Scientist: The target is a PPOX class probable F420-dependent enzyme from Actinomycetes.

Target sequence: MTADDRHLAFLAEHRWGVLATVKRDGRPQLSNVGYAYDPAQRLFRVSVTADRAKTRNLLADPRVTLHVSSPDFWSWVAVEGTAELTPVAADPHDATVDELVAYYRGVSGEHEDWDDYRRAMVADRRLVVRFAPTHTYGQLSG

Starting minibinder: MIKNVKTKKEMFRLFDIIDRVEDQYFQGEDPDFDFSKYFESPEEFFEAKKELFKYMRENDVVPQ

Predicted starting complex, target first:
Amino acid sequence: MTADDRHLAFLAEHRWGVLATVKRDGRPQLSNVGYAYDPAQRLFRVSVTADRAKTRNLLADPRVTLHVSSPDFWSWVAVEGTAELTPVAADPHDATVDELVAYYRGVSGEHEDWDDYRRAMVADRRLVVRFAPTHTYGQLSG
Amino acid sequence: MIKNVKTKKEMFRLFDIIDRVEDQYFQGEDPDFDFSKYFESPEEFFEAKKELFKYMRENDVVPQ
């Protein structure tokens, strides 16, 4: 299975899509997510909360698919991967929160109050889902 | 309850609420989840999602 560089370039230009995870009965669970793609590392990141279905599903079955459509619907790409999850944020200065800060900075820029952001990540029990692309498919209009 | 989103902090808070309601209530992950704690009606929920989407698109930002 190969990931197409044109598909990955498209994914690098967008910031949100539909994340599909696998439920215990094998049915997909879908949710809208923001994401970051790092082309240098070939790595996708999604910020999630420990108590959500998508997170529990990935702990049981790490297969993930992210589907992204252009706003005009004419282009779309799906990317598949196997998720790795960071530990749940437990301290405002742990490695998980450091990664969440870097994630936010990359996709949204400087936060007005990083101390508040760090505390919120712990309070929300947030973590990072990482996956490398193993397969892509889609249609690019131009 | 939910009003016009004008800041990233308000967007972050609204996204978390919507994600929690979708996960726990609409997808049925908590059958005892109290929708009325967050929204007065399905219409208010829908309008809140529209506000979130509008803010994210206009500002080219993603949820935390």

Every structure and binding effect here is computed rather than measured.

What does R20E do in the binder's first helix?

Colleague: It scores below the starting design, which remains the baseline. Neither version has a reliable placement on the target, so contacts cannot explain the drop.

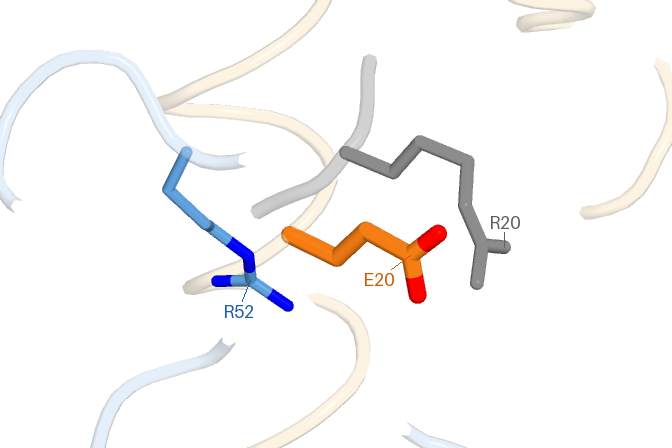
R20E near target R52, with the old side chain gray, the new one orange and the target's residues blue. In every panel, a dashed line is a polar contact in that particular model; the discussion ignores those that don't recur across predictions.

Scientist: And E29M, in the loop after that helix?

Colleague: It is predicted to impair binding, so E29 stays. A charge gives way to a hydrophobic side chain, but both complexes are too uncertain to show why that matters.

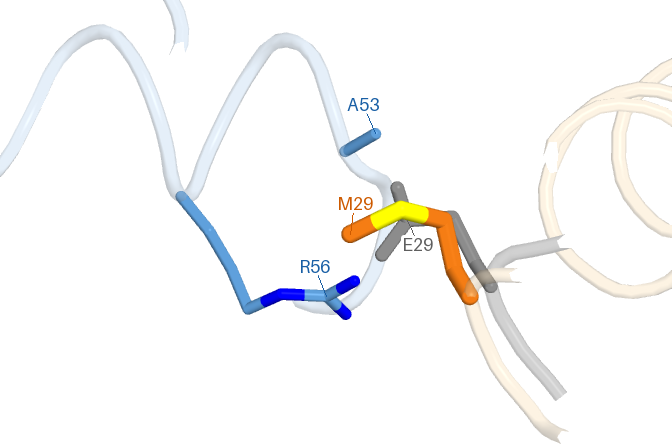
E29M with target A53 and R56.

Scientist: What about F12Q in the first helix?

Colleague: This step scores above the baseline and is kept. The binder now takes a defined position, although Q12 only grazes target R126. So faint a contact hardly explains the gain.

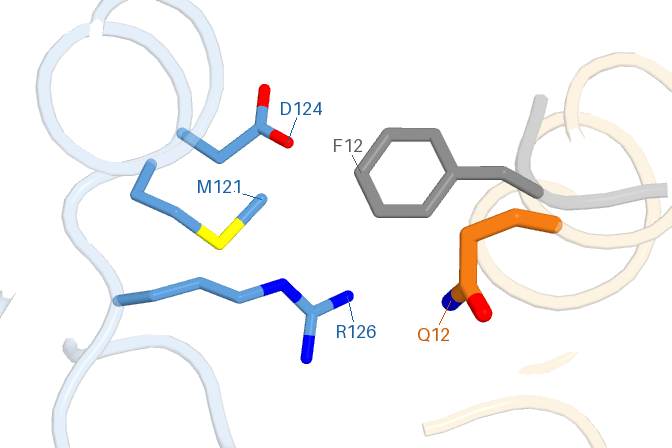
F12Q with target M121, D124 and R126.

Scientist: How does Q27K fare, further along that helix?

Colleague: It scores far below the baseline. Binder Q27 rests against target Q29 and hydrogen bonds to it and to the backbone of target L30. With lysine, the placement becomes unreliable. An amide both donates and accepts hydrogen bonds while lysine only donates, which may be the trouble.

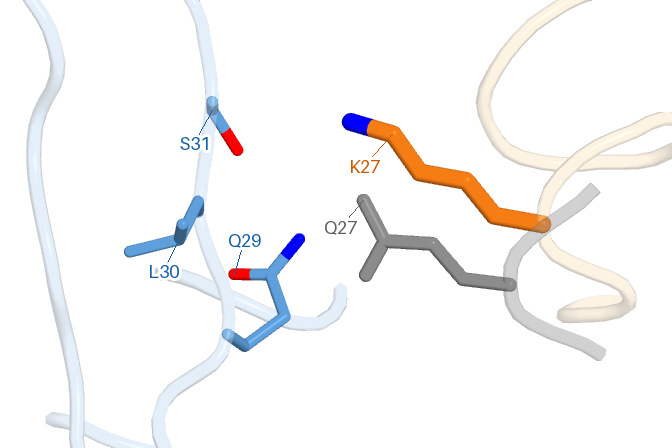
Q27K with target Q29, L30 and S31.

Scientist: And Q27N?

Colleague: That is also predicted to impair binding, though less severely, and Q27 stays. The complex again becomes uncertain. Asparagine keeps the amide but is one carbon shorter, so reach probably matters too.

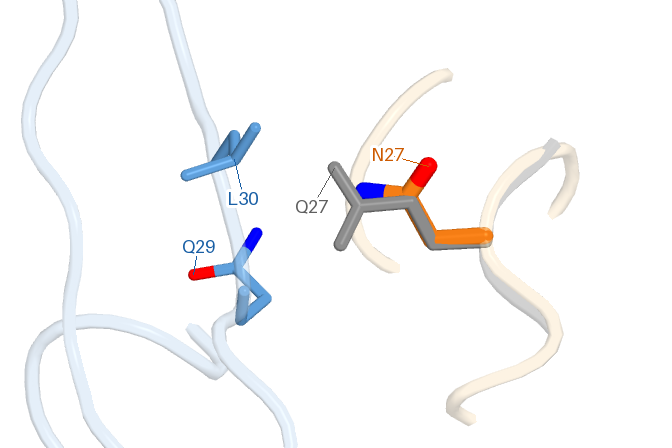
Q27N with target Q29 and L30.

Scientist: What happens with D23E, one helical turn earlier?

Colleague: Binding is predicted to improve, and E23 joins the baseline. Both acids lie against target R52 and A53 and hydrogen bond to the A53 backbone. Glutamate adds a salt bridge to R52, plausibly through its extra length. The gain comes even though binder E29 loses its salt bridge to target R56.

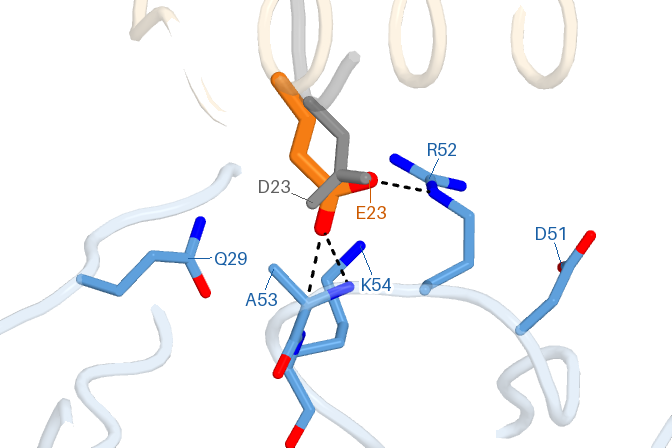
D23E with target R52, A53 and K54.

Scientist: What does Q64R do at the binder's C-terminus?

Colleague: It scores below the baseline and is dropped. Glutamine nestles among target S47, Y103, Y117, M121 and R126, with a hydrogen bond to Y117. Of these, arginine keeps only M121 and R126. It gains a salt bridge to target D124, but repulsion from R126 and the lost hydrogen bond may outweigh that.

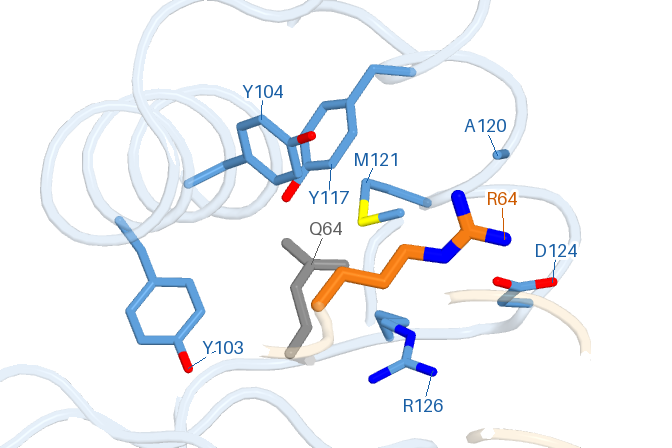
Q64R with target Y117, M121, D124 and R126.

Scientist: Back in the first helix, what about Q27M?

Colleague: It is predicted to impair binding greatly. Glutamine's hydrogen bonds to target Q29 and L30 give way to an uncertain complex. Methionine has similar length but no amide, so the three replacements together suggest that this site needs both reach and polar chemistry.

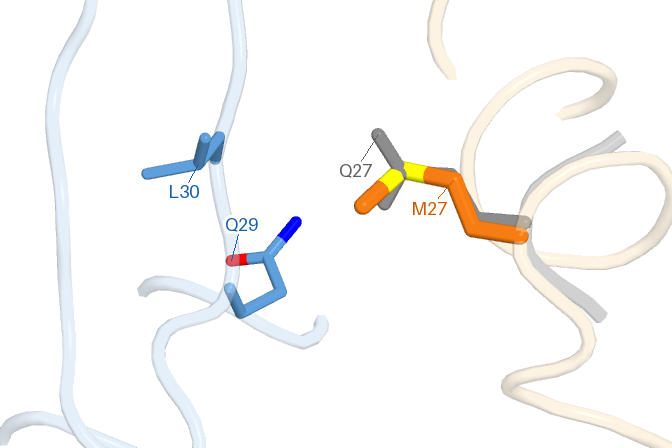
Q27M with target Q29 and L30.

Scientist: How about R13K/E29D, in the first helix and the following loop?

Colleague: The pair scores above the baseline, and both carry forward. Binder position 13 has no persistent target contact either way. E29, which by now pairs with target K23 and touches target A53, becomes an aspartate that forms a salt bridge with target R56. That switch could explain the gain, but neither substitution is tested alone.

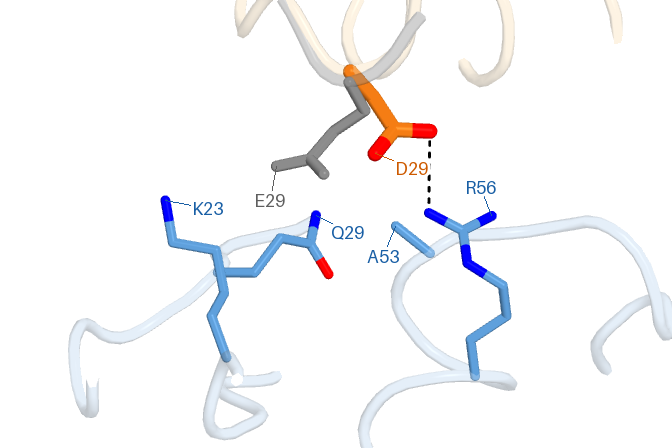
E29D with target K23, A53 and R56.

Scientist: What comes of K3E/R20E/E40K/Y55L?

Colleague: Together they are predicted to improve binding and become the baseline. Binder loop positions 3 and 40 and second-helix position 55 make no lasting target contact, before or after. R20 forms a salt bridge with target D51 but sits against the positive target R52. E20 gives up the bridge and still touches R52, perhaps relieving repulsion.

Elsewhere, binder F53 gains contact with target N32, and the backbone of binder Q64 hydrogen bonds to target R126. Hydrogen bonds from binder K8 and V62 to target S108, and from binder D60 to target R15, disappear. No single substitution can take the credit, especially as R20E alone scores lower in the starting design.

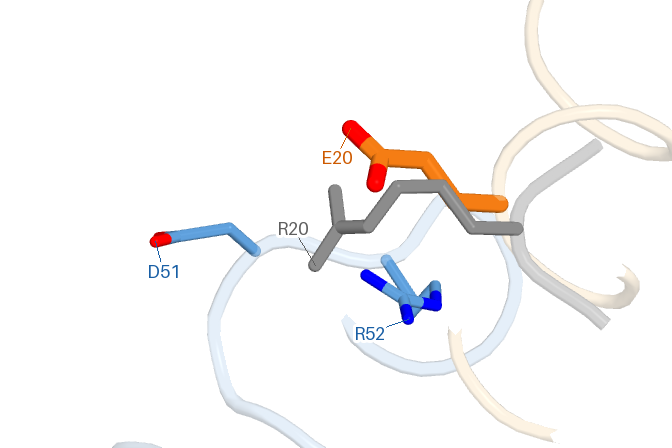
R20E with target D51 and R52.

Scientist: And Q64I at the tail?

Colleague: This step scores far below the baseline. Isoleucine keeps the backbone hydrogen bond to target R126 but shifts onto target Y103 and Y104, leaving S47, Y117 and M121. Binder F53 also loses target W16 and N32, while target R52 trades a bond with binder D16 for bonds with D19 and E23. Losing the polar link to Y117 may unsettle the wider interface.

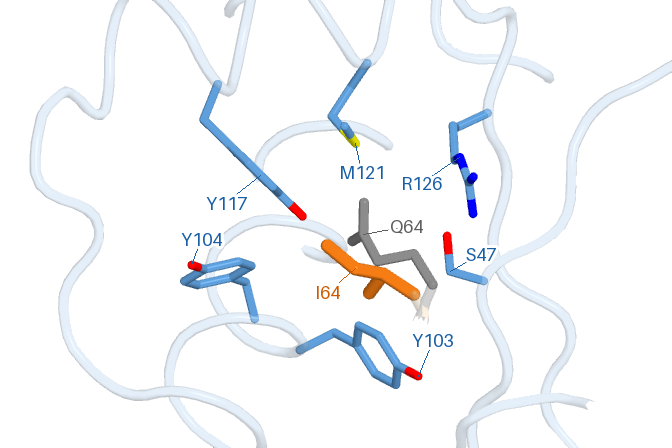
Q64I with target Y103, Y104, Y117 and R126.

Scientist: What does E23Y do in the first helix?

Colleague: It is predicted to impair binding sharply, so E23 stays. In this baseline, glutamate touches target R52 and A53, hydrogen bonds to the A53 backbone and forms a salt bridge with target K54. Tyrosine leaves no dependable placement, probably because a bulky neutral ring suits this positive patch poorly.

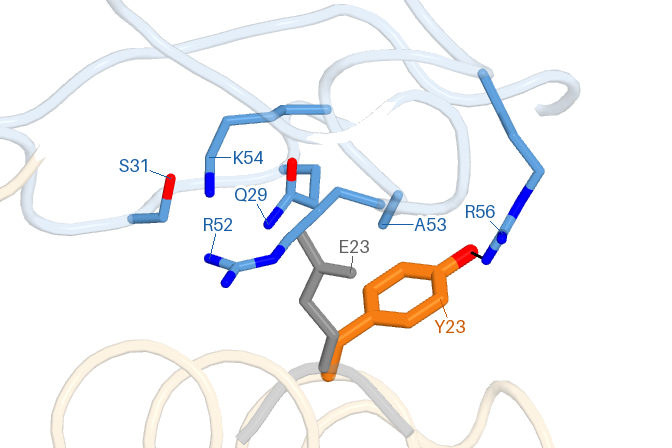
E23Y with target R52, A53 and K54.

Scientist: And F35I, in the loop between the helices?

Colleague: It scores above the baseline and is kept. Neither side chain consistently touches the target, so the contacts leave this gain unexplained.

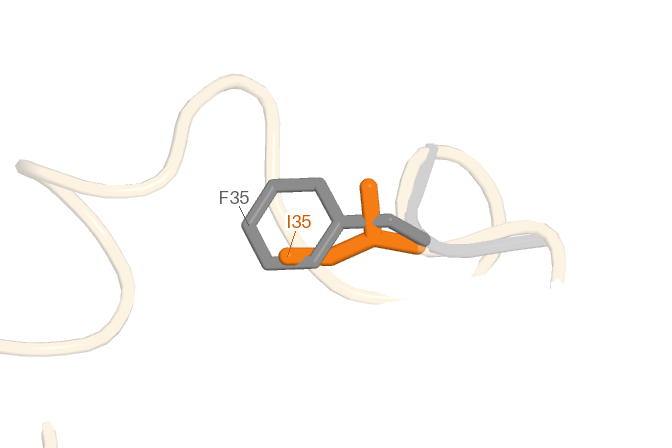
F35I, with no target residue close enough to draw.

Scientist: What about R57I/V61Y/V62I/Q64R, across the second helix and tail?

Colleague: The set scores far below the baseline and is discarded. Beforehand, binder R57 leans on target W16, V61 brushes it, V62 meets target R15 and V107, and Q64 hydrogen bonds to target Y117 and R126. Afterwards, the binder cannot be placed reliably. Q64R is unfavorable alone in an earlier baseline and may contribute, but the loss cannot be divided among the four.

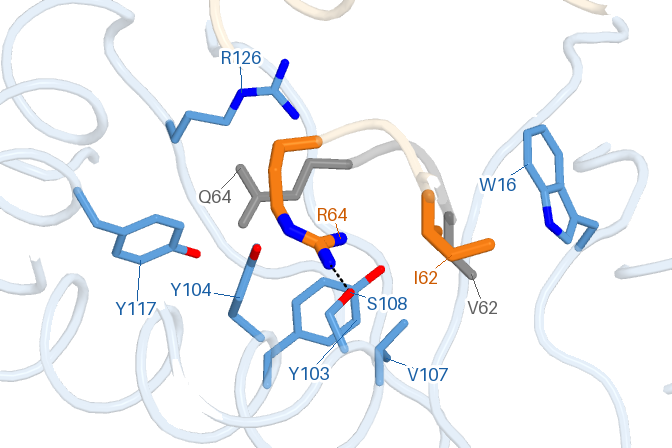
V62I/Q64R with target W16, V107, Y117 and R126.

Scientist: How does the loop substitution D29I fare?

Colleague: It is predicted to impair binding severely. The salt bridge to target R56 is replaced by contact with target A53. Binder E20 gains contact with target R52, and E23 a hydrogen bond to target Q29, but these apparently cannot make up for the missing charge pair.

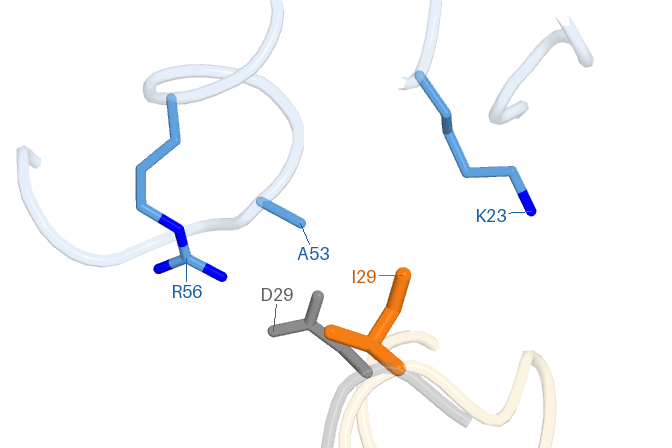
D29I with target K23, A53 and R56.

Scientist: What happens with Q64H?

Colleague: Histidine scores far below the baseline's glutamine. Its ring lies against target Y104, Y117 and R126, but the hydrogen bonds to Y117 and R126 are gone, as are the contacts with target S47 and M121. Polarity alone seems insufficient without glutamine's flexible shape.

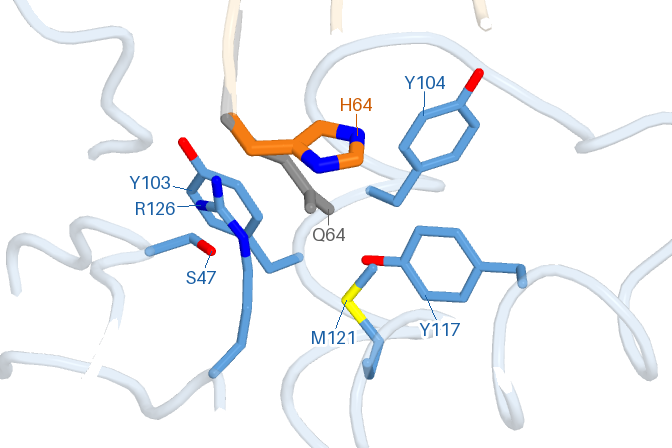
Q64H with target Y104, Y117 and R126.

Scientist: And F53Y in the second helix?

Colleague: It scores about level with the baseline, so F53 stays. Both rings rest on target W16 and N32. Tyrosine adds a hydrogen bond to N32, and binder F15 gains contact with W16. The new bond may merely repay the cost of taking the hydroxyl out of water.

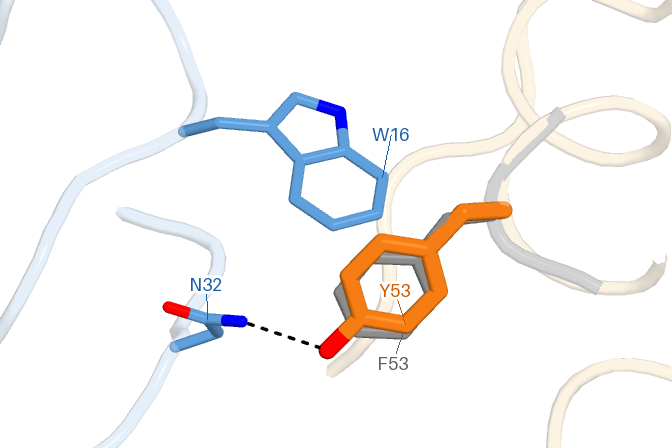
F53Y with target W16 and N32.

Scientist: Which design is best overall?

Colleague: The one carrying K3E/F12Q/R13K/R20E/D23E/E29D/F35I/E40K/Y55L. It scores far above the start and has a confidently predicted interface.

Final sequence: MIENVKTKKEMQKLFDIIDEVEEQYFQGDDPDFDISKYFKSPEEFFEAKKELFKLMRENDVVPQ

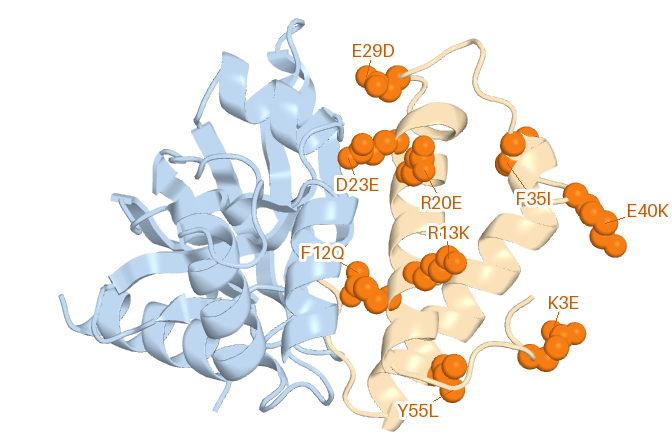
The final complex, with the target pale blue, the binder pale orange and side chains that differ from the start as orange spheres.

Scientist: So what does this target want from a binder?

Colleague: The predictions favor acidic side chains facing the target's positive patch: glutamate at binder position 23 by target R52, A53 and K54, and aspartate at 29 for target R56. Binder D16, D19 and D60 also pair with positive target residues, though no step varies them.

They favor glutamine at binder position 27, hydrogen bonding to target Q29 and L30, and at 64, hydrogen bonding to target Y117. Binder F53, M56, R57 and P63 cover target W16, with phenylalanine and tyrosine serving about equally at 53.

The changes to avoid, by these predictions, are tyrosine at 23, hydrophobic side chains at 29, and replacing either glutamine, where every alternative tried scores lower. An added salt bridge or hydrogen bond needs weighing against the contacts it displaces.